# Mutating a minibinder against a RusA family endodeoxyribonuclease

The starting design is a helical, 92-residue minibinder that rests mainly through helices 3 and 4 on its target, the RusA family crossover junction endodeoxyribonuclease of Clostridioides mangenotii. All structures here are predicted, and every binding outcome is computed from them rather than measured.

Target sequence: MKVEFTIPGECVSKDRPRFNNGHARTTDKTRYFEQSIKYLYGKRHYFEGLIIVSIDIYSKKPKNPSYIRPTKKDIDNMVKAVLDGLNGKAFKDDRYICELHASKHYSNDPRVEVTIEDLI

Starting design: QGRRAVRRMRRRLRRLLARLLPARTRRRRRRAYDEIVRRDRLPPPEAFLLGYFLVNVSDILDDPEEYAGGSGREARRAARAYVEAVLRALAQ

In silico complex, binder last:
């Protein structure tokens, strides 16, 4: 079984600096992100065995990027937010992920592309 | 989530965006969100989706250099494009 789906918008990073103006706290943003993933996943397949997960993250290119790929957010923190959103909804526990692939890219269409696939 | 619930959420997202775009502060945008959640008695899954929408639109509008290419006009265009992406994701 293979599921592909898109989480629209910028990926959350738990370490991301806040910008001042009566802002929501970081924990609120992370909670909204994780719960919105559960909503968007909806009635898609629930995986019950060993799985392979790929997470491709697309961020808006800044005006003057220092590198051809994003560097401002740690990819492991971004992946953790995505997996926490999927946990209990797409699969019972992320312990069943036997292969995990992740990438960061610039794009004019910020989003996270997720692929979940049965190992066998 | 049934087809009727998805149609209501799509309409709700469009209505919320119309209130978020003219609001000048995160506080005013949050107030618009809170009013909809309370008035419609949104269950947690729907309230969290709207919360995700609120935070992303606010980030785009408040930091156009990070999220939209540098101008307020570009930020509003990016916020509308994000909403269209969310609407497409709901139609899947």
């Amino acid at each position: 079984m293979k599921v592909e789906f898109t989480i629209p918008g910028e990926c959350v990073s738990k370490d991301r600096p806040r910008f001042n103006n009566g802002h929501a706290r970081t924990t609120d943003k992370t909670r909204y992100f994780e719960q919105s993933i559960k909503y968007l996943y909806g009635k898609r397949h629930y995986f019950e065995g060993l799985i392979i997960v790929s997470i491709d993250i697309y961020s808006k290119k800044p005006k003057n990027p220092s590198y051809i790929r994003p560097t401002k957010k740690d990819i492991d923190n971004m992946v953790k937010a995505v997996l926490d959103g999927l946990n209990g909804k797409a699969f019972k526990d992320d312990r069943y992920i036997c292969e995990l692939h992740a990438s960061k890219h610039y794009s004019n269409d910020p989003r996270v592309e997720v692929t979940i696939e049965d190992l066998i | 989530q049934g087809r009727r619930a998805v149609r209501r959420m799509r309409r709700r997202l469009r209505r919320l965006l119309a209130r978020l775009l003219p609001a000048r502060t995160r506080r005013r945008r949050r107030r618009a969100y809170d009013e909809i959640v309370r008035r419609d008695r949104l269950p947690p899954p729907e309230a969290f989706l709207l919360g995700y929408f609120l935070v992303n639109v606010s980030d785009i509008l408040d930091d156009p250099e990070e999220y939209a290419g540098g101008s307020g006009r570009e930020a509003r265009r990016a916020a509308r494009a994000y909403v269209e992406a969310v609407l497409r994701a709901l139609a899947q």

Binder helix 3 lays F48, L49, Y52 and V55 along the target helix containing Y32 and Y39, while binder D59 pairs with target K29. Helix 4 covers target loop residues P8 and G9.

## A to L at position 68, G to N at 69, A to L at 89

Binder loop residues A68 and G69 graze target K60; A89, in helix 4, rests on target P8. The mutant is predicted to bind more weakly than the starting design. L68 loses contact and L89 gains no partner, so the added bulk seems unproductive.

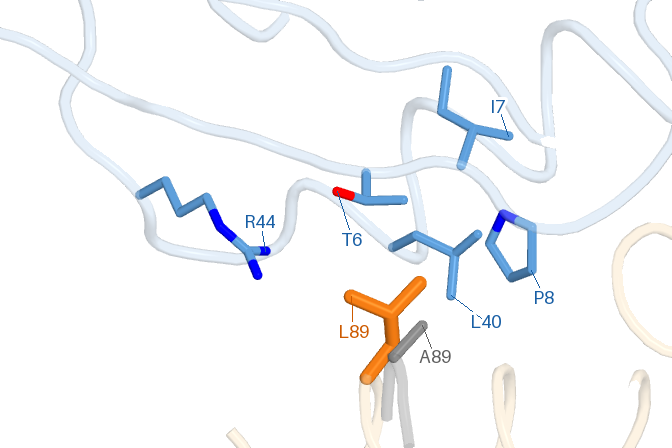
A to L at position 89 near target P8 and L40, with the old side chain gray, the new orange and target residues blue. Dashes in these pictures mark polar contacts in a single prediction; the text goes by what most predictions agree on, which may be fewer bonds.

## T to D at position 25, Y to F at 33, L to I at 61

Binder T25 (loop) and L61 (helix 3) lack steady contacts, and Y33 (helix 2) brushes target Y32. Predicted binding weakens. F33 loses that touch, which hardly explains the result.

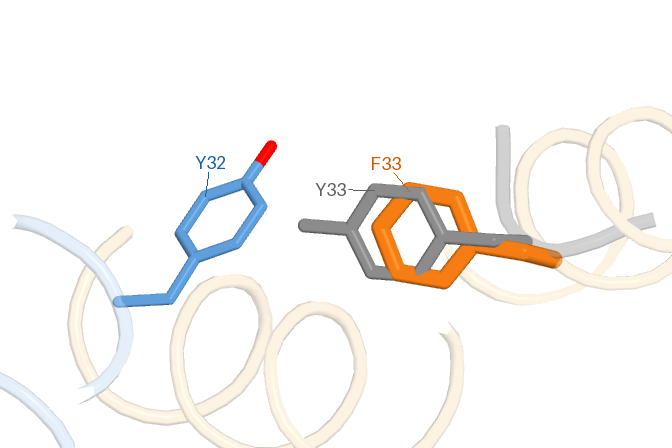
Y to F at position 33 beside target Y32.

## E to L at position 66, A to R at 78, A to V at 89

Binder loop residue E66 pairs with target K72. In helix 4, A78 has no partner and A89 meets target P8. This mutant is predicted to bind more tightly and becomes the current lead.

L66 lies against target K60 and P62, and R78 hydrogen-bonds to the backbone of target N108, despite the like charge of K60 nearby. V89 adds target L40 and a backbone hydrogen bond to target R44. Broader nonpolar contact plausibly contributes.

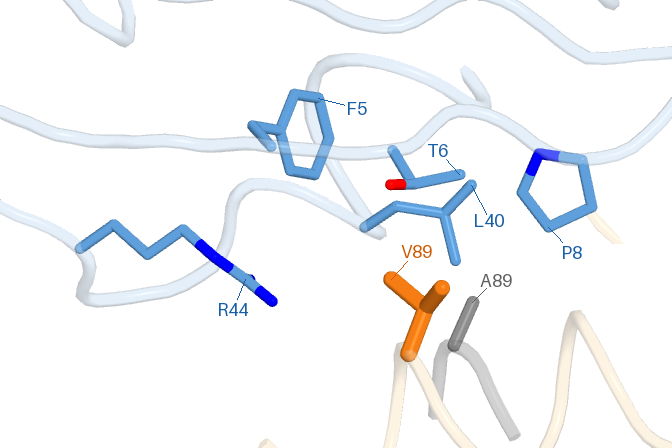
A to V at position 89 among target P8, L40 and R44.

## G to A at position 51, Y to F at 67, R to M at 78

Binder G51 (helix 3) skims target Y32, Y67 (loop) contacts target E10 and K60, and R78 bonds to target N108. Predicted binding is essentially unchanged, so the current lead stays. A51 settles against target Y32, perhaps offsetting the contacts that F67 and M78 give up.

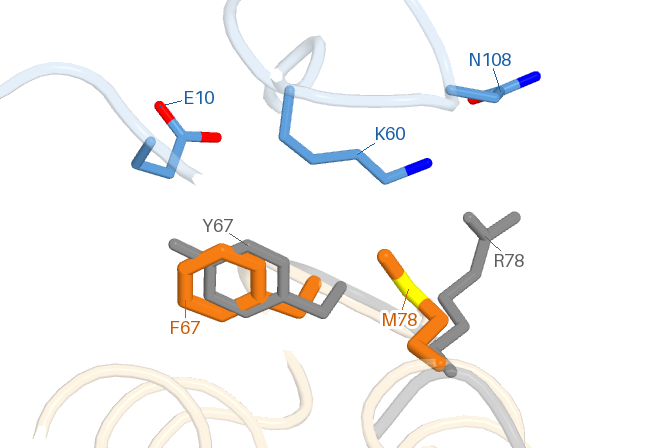
Y to F at position 67 and R to M at 78, with target E10, K60 and N108.

## Y to F at position 52, R to K at 78, L to H at 90

Binder Y52 and R78 hydrogen-bond to the target backbone at E10 and N108; L90 (helix 4) covers target Y39 and L40. The mutant is predicted to bind more weakly. Both bonds vanish and the more polar H90 leaves target L40; any of these losses could matter.

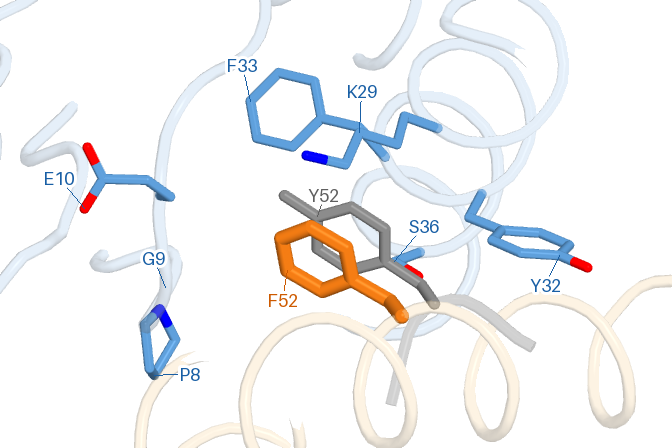
Y to F at position 52 among target E10, Y32, F33 and S36.

## Y to F at position 52, N to H at 56, Y to N at 82

Binder Y52 bonds to target E10, N56 (helix 3) grazes target G9 and E10, and Y82 (helix 4) covers target P8 and G9. Weaker binding is predicted. H56 makes fuller contact, but probably cannot compensate for the missing hydroxyl at 52 and ring at 82.

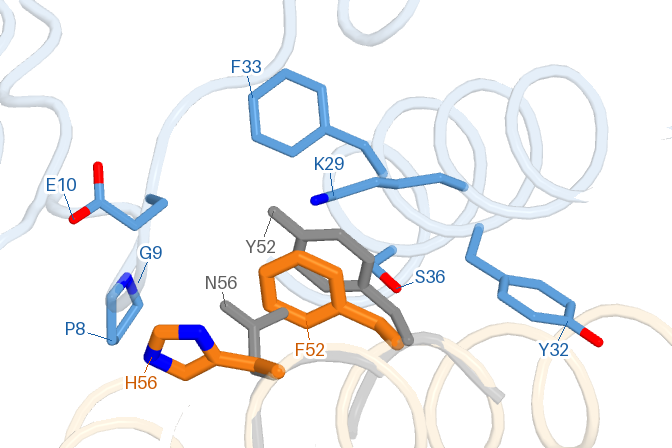
Y to F at position 52 and N to H at 56, near target G9, E10 and Y32.

## F to N at position 48, Y to F at 82

Binder F48 leans on target R31, Y32 and Q35, and Y82 on target P8 and G9. The pair is predicted to bind far more tightly and is carried forward.

N48 hydrogen-bonds to target R31 and, through the backbone, to target S36, while F82 keeps the old ring's partners. A small amide may suit this polar patch better than a phenyl ring, though neither mutation is tested alone.

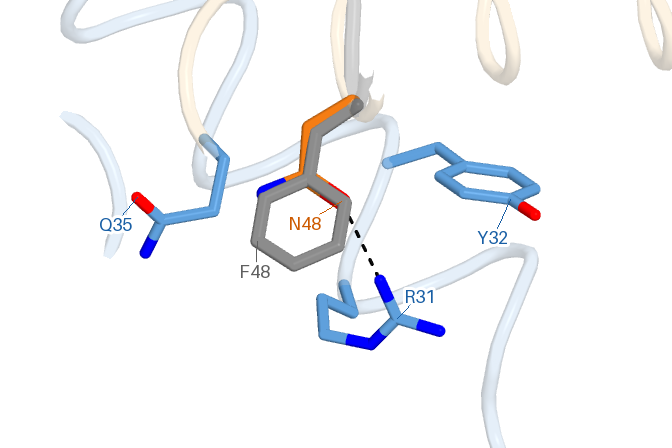
F to N at position 48 beside target R31, Y32 and Q35.

## N to F at position 48, Y to F at 52, F to I at 82

Binder N48 bonds to target R31, Y52 now bonds to the backbone of target P8, and F82 covers target P8 and G9. Predicted binding falls sharply. Neither phenylalanine side chain can form those hydrogen bonds, and I82 loses steady contact, suggesting that several supports go at once.

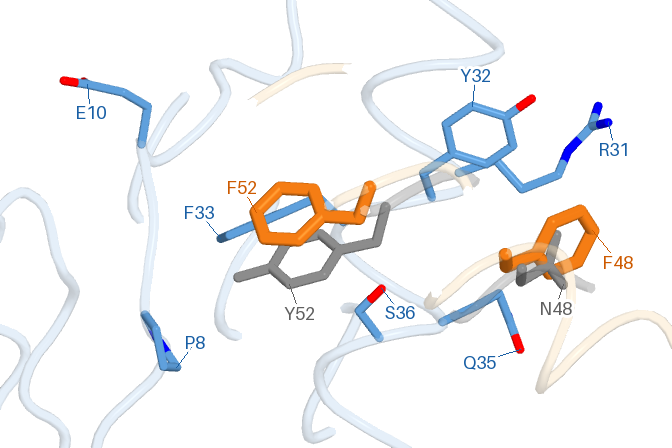
N to F at position 48 and Y to F at 52, with target P8, R31 and Y32.

## Q to H at position 1, L to A at 13, R to E at 30

The binder's terminal Q1 contacts target Y39, L13 (helix 1) has no partner, and R30 (helix 2) pairs with target D28. Predicted to bind more tightly, this mutant becomes the current lead.

H1 preserves the old contacts and A13 makes none. E30 meets target R25, which gains a salt bridge to binder D34, and R78 adds a bond to target N108. A more acidic helix 2 may better complement the target arginine.

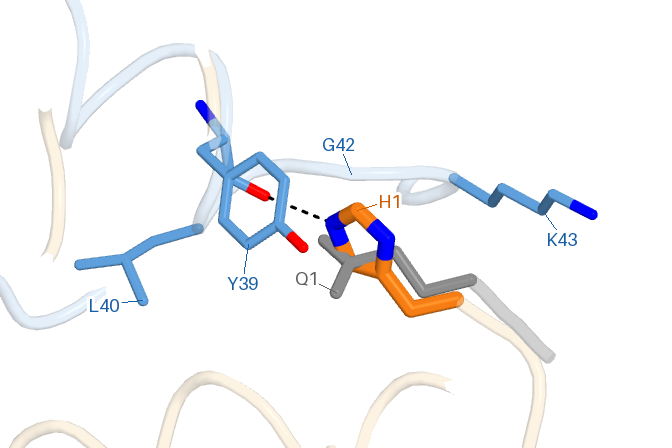
Q to H at position 1 near target Y39 and L40.

## L to P at position 49, G to P at 51, Y to D at 67

Binder L49 touches target Y39, G51 skims target Y32, and Y67 contacts target E10 and K60. The mutant is predicted to bind far more weakly and cannot be placed reliably on the target. Two prolines probably disrupt helix 3, since proline lacks the backbone hydrogen that a helix needs.

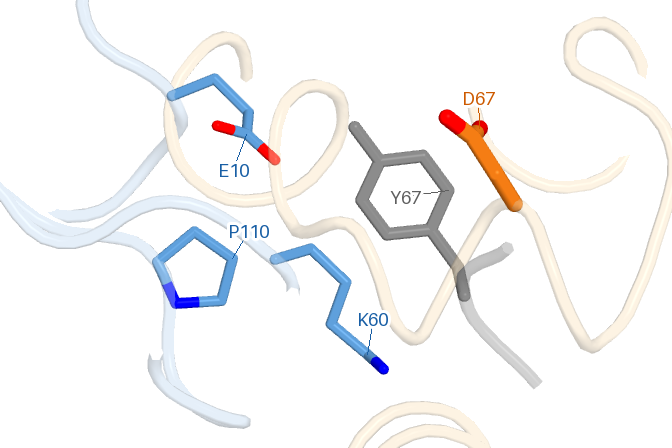
Y to D at position 67, overlaid on the earlier design's pose near target E10 and K60.

## N to R at position 48, R to V at 78, V to T at 89

Binder N48 and R78 bond to target R31 and N108; V89 nestles among target F5, P8 and L40. Modelled binding weakens. R48 and V78 lose those bonds, and T89 trades target P8 for a bond to the backbone of target T6. Positive charge at 48 may also sit poorly near target R31.

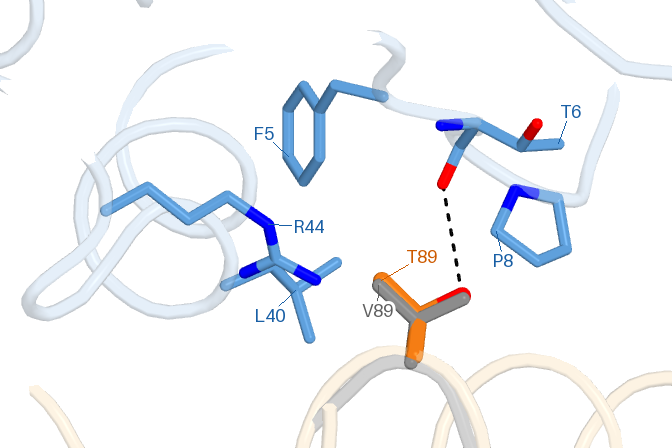
V to T at position 89 among target F5, T6, P8 and L40.

## Y to F at position 33, L to N at 49, A to I at 85

Binder Y33 brushes target R25 and Y32, L49 meets target Y39, and A85 (helix 4) meets target P8. Much weaker binding is predicted. N49 and I85 keep their partners, but binder P45 and E46 leave target Y39, suggesting that added polarity or bulk unsettles helix 3.

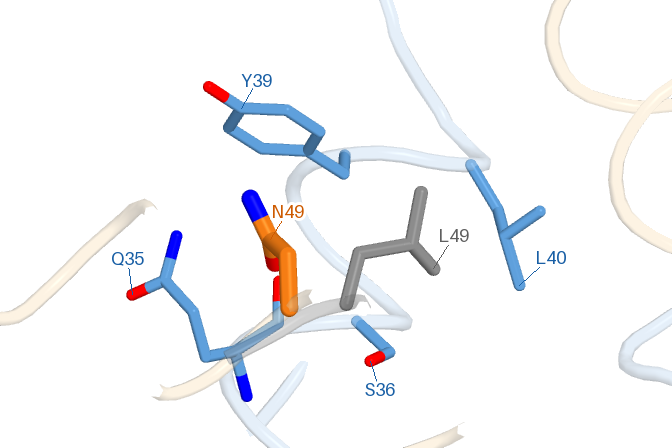
L to N at position 49 near target S36, Y39 and L40.

## N to F at position 48, L to E at 66, F to R at 82

Binder N48 bonds to target R31, L66 contacts target K60 and P62, and F82 covers target P8 and G9. This combination is predicted to bind more weakly. R82 retains its neighbors, so the likelier costs are F48 losing the bond to target R31 and E66 leaving target K60.

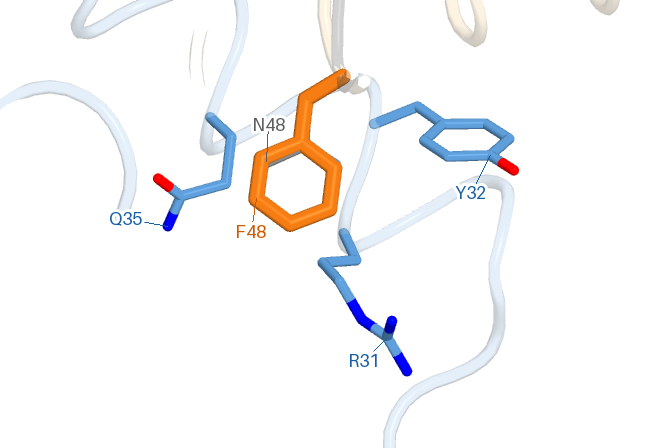
N to F at position 48 beside target R31, Y32 and Q35.

## P to F at position 45, A to F at 47, L to W at 66

In binder helix 3, P45 touches target Y39 and A47 has no partner; L66 holds target K60 and P62. Predicted binding drops steeply. The rings add little contact, W66 lacks the backbone bond to target K60, and binder Y67 and R78 each lose a hydrogen bond, possibly through crowding.

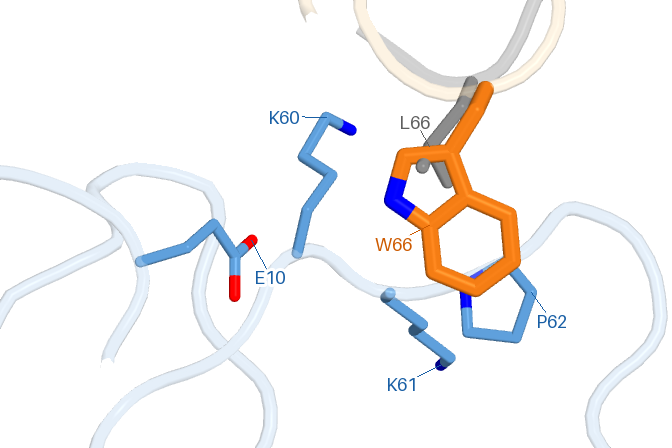
L to W at position 66 beside target K60 and P62.

## G to F at position 51, A to I at 85, Q to E at 92

Binder G51 skims target Y32, A85 meets target P8, and terminal Q92 hydrogen-bonds to target R44. The mutant is predicted to bind more weakly. F51 presses on target Y32 and E92 forms a salt bridge with target R44, yet the bonds to target R25 and R31 disappear. Larger side chains may shift the binder.

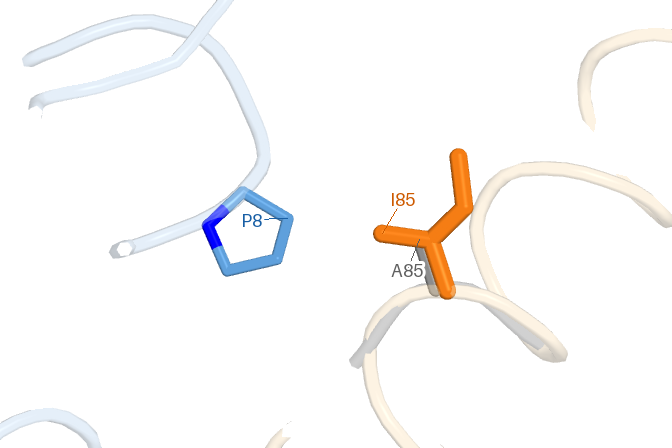
A to I at position 85 beside target P8.

## D to E at position 59, L to V at 66

Binder D59 pairs with target K29, and L66 contacts target K60 and P62. Predicted binding holds level, and neither mutation is kept. E59 loses the salt bridge and nears the like-charged target E10, while V66 retains only target K60. The bridge appears dispensable.

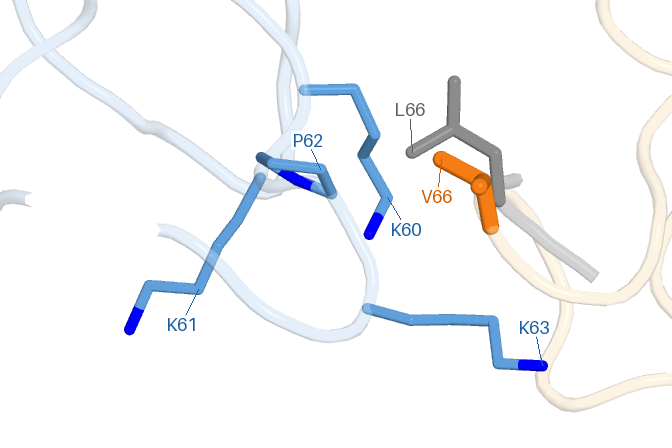
L to V at position 66 beside target K60 and P62.

## P to S at position 45, Q to W at 92

Binder P45 touches target Y39, and Q92 bonds to target R44. The mutant is predicted to bind about as tightly as the current lead, which stays. S45 and W92 lie against the same partners, suggesting tolerant positions.

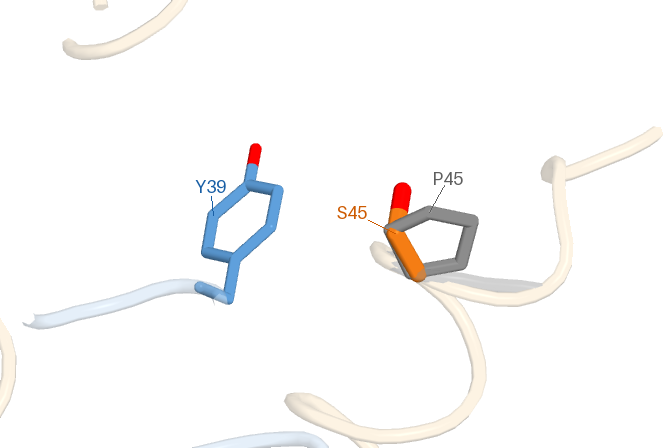
P to S at position 45 beside target Y39.

## E to H at position 30, Y to Q at 67

Binder E30 meets target R25, and Y67 contacts target E10 and K60. Computed binding is similar, leaving the current lead in place. Both new residues lose contact, but salt bridges from binder D63 and E65 to target K60 may compensate.

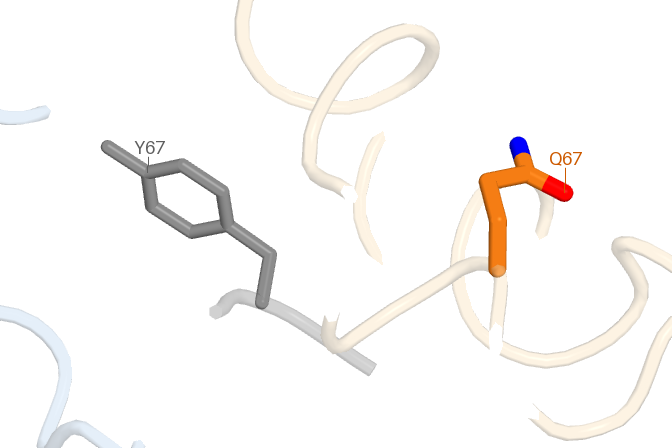
Y to Q at position 67, with the old binder overlaid on the new pose and no target residue near enough to draw.

## N to D at position 48, D to L at 59, L to M at 90

Binder N48 bonds to target R31, D59 pairs with target K29, and L90 covers target Y39 and L40. Predicted binding barely moves, and the mutations are not kept. D48 forms a salt bridge with target R31, L59 switches to target E10, and M90 keeps both partners. Aspartate apparently fills asparagine's role.

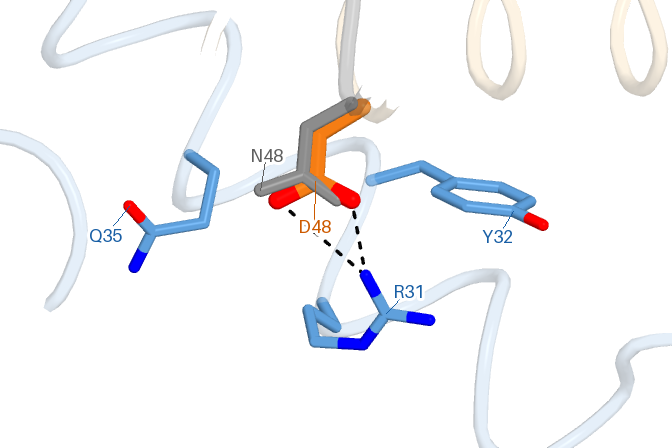
N to D at position 48 beside target R31, Y32 and Q35.

## The final design and what the target favors

The best design carries H1, A13, E30, N48, L66, R78, F82 and V89. Its interface is confidently modelled, and it is predicted to bind far more tightly than the start.

Final sequence: HGRRAVRRMRRRARRLLARLLPARTRRRRERAYDEIVRRDRLPPPEANLLGYFLVNVSDILDDPELYAGGSGREARRRARAFVEAVLRVLAQ

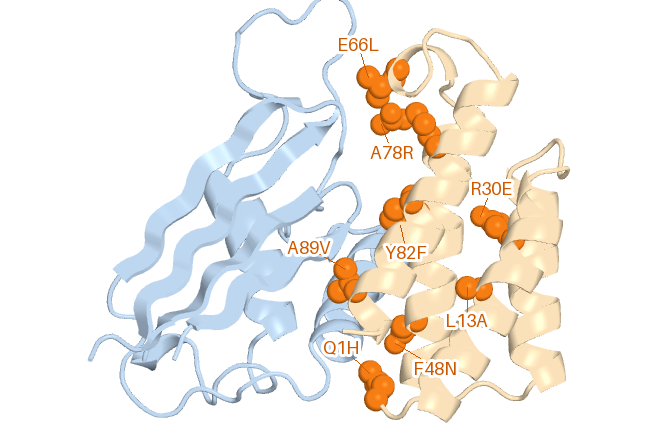
The final complex, with the target pale blue, the binder pale orange and side chains that differ from the start as orange spheres.

Because the mutations come in groups, individual preferences remain inferences. Along the target helix, the predictions favor a small polar binder residue at 48, N or D, facing target R31, with leucine at 49 and a tyrosine at 52 whose hydroxyl reaches the target backbone.

Around target P8 and L40, they favor close nonpolar contact from the binder: a ring at 82, alanine at 85, valine at 89, and leucine or methionine at 90. Leucine or valine suits 66, beside target K60, while binder positions 59, 67 and 92 look more permissive.

The predictions disfavor prolines within binder helix 3, phenylalanine or arginine at 48, loss of the hydroxyl at 52 or the ring at 82, and extra bulk at 66, 85 or 89.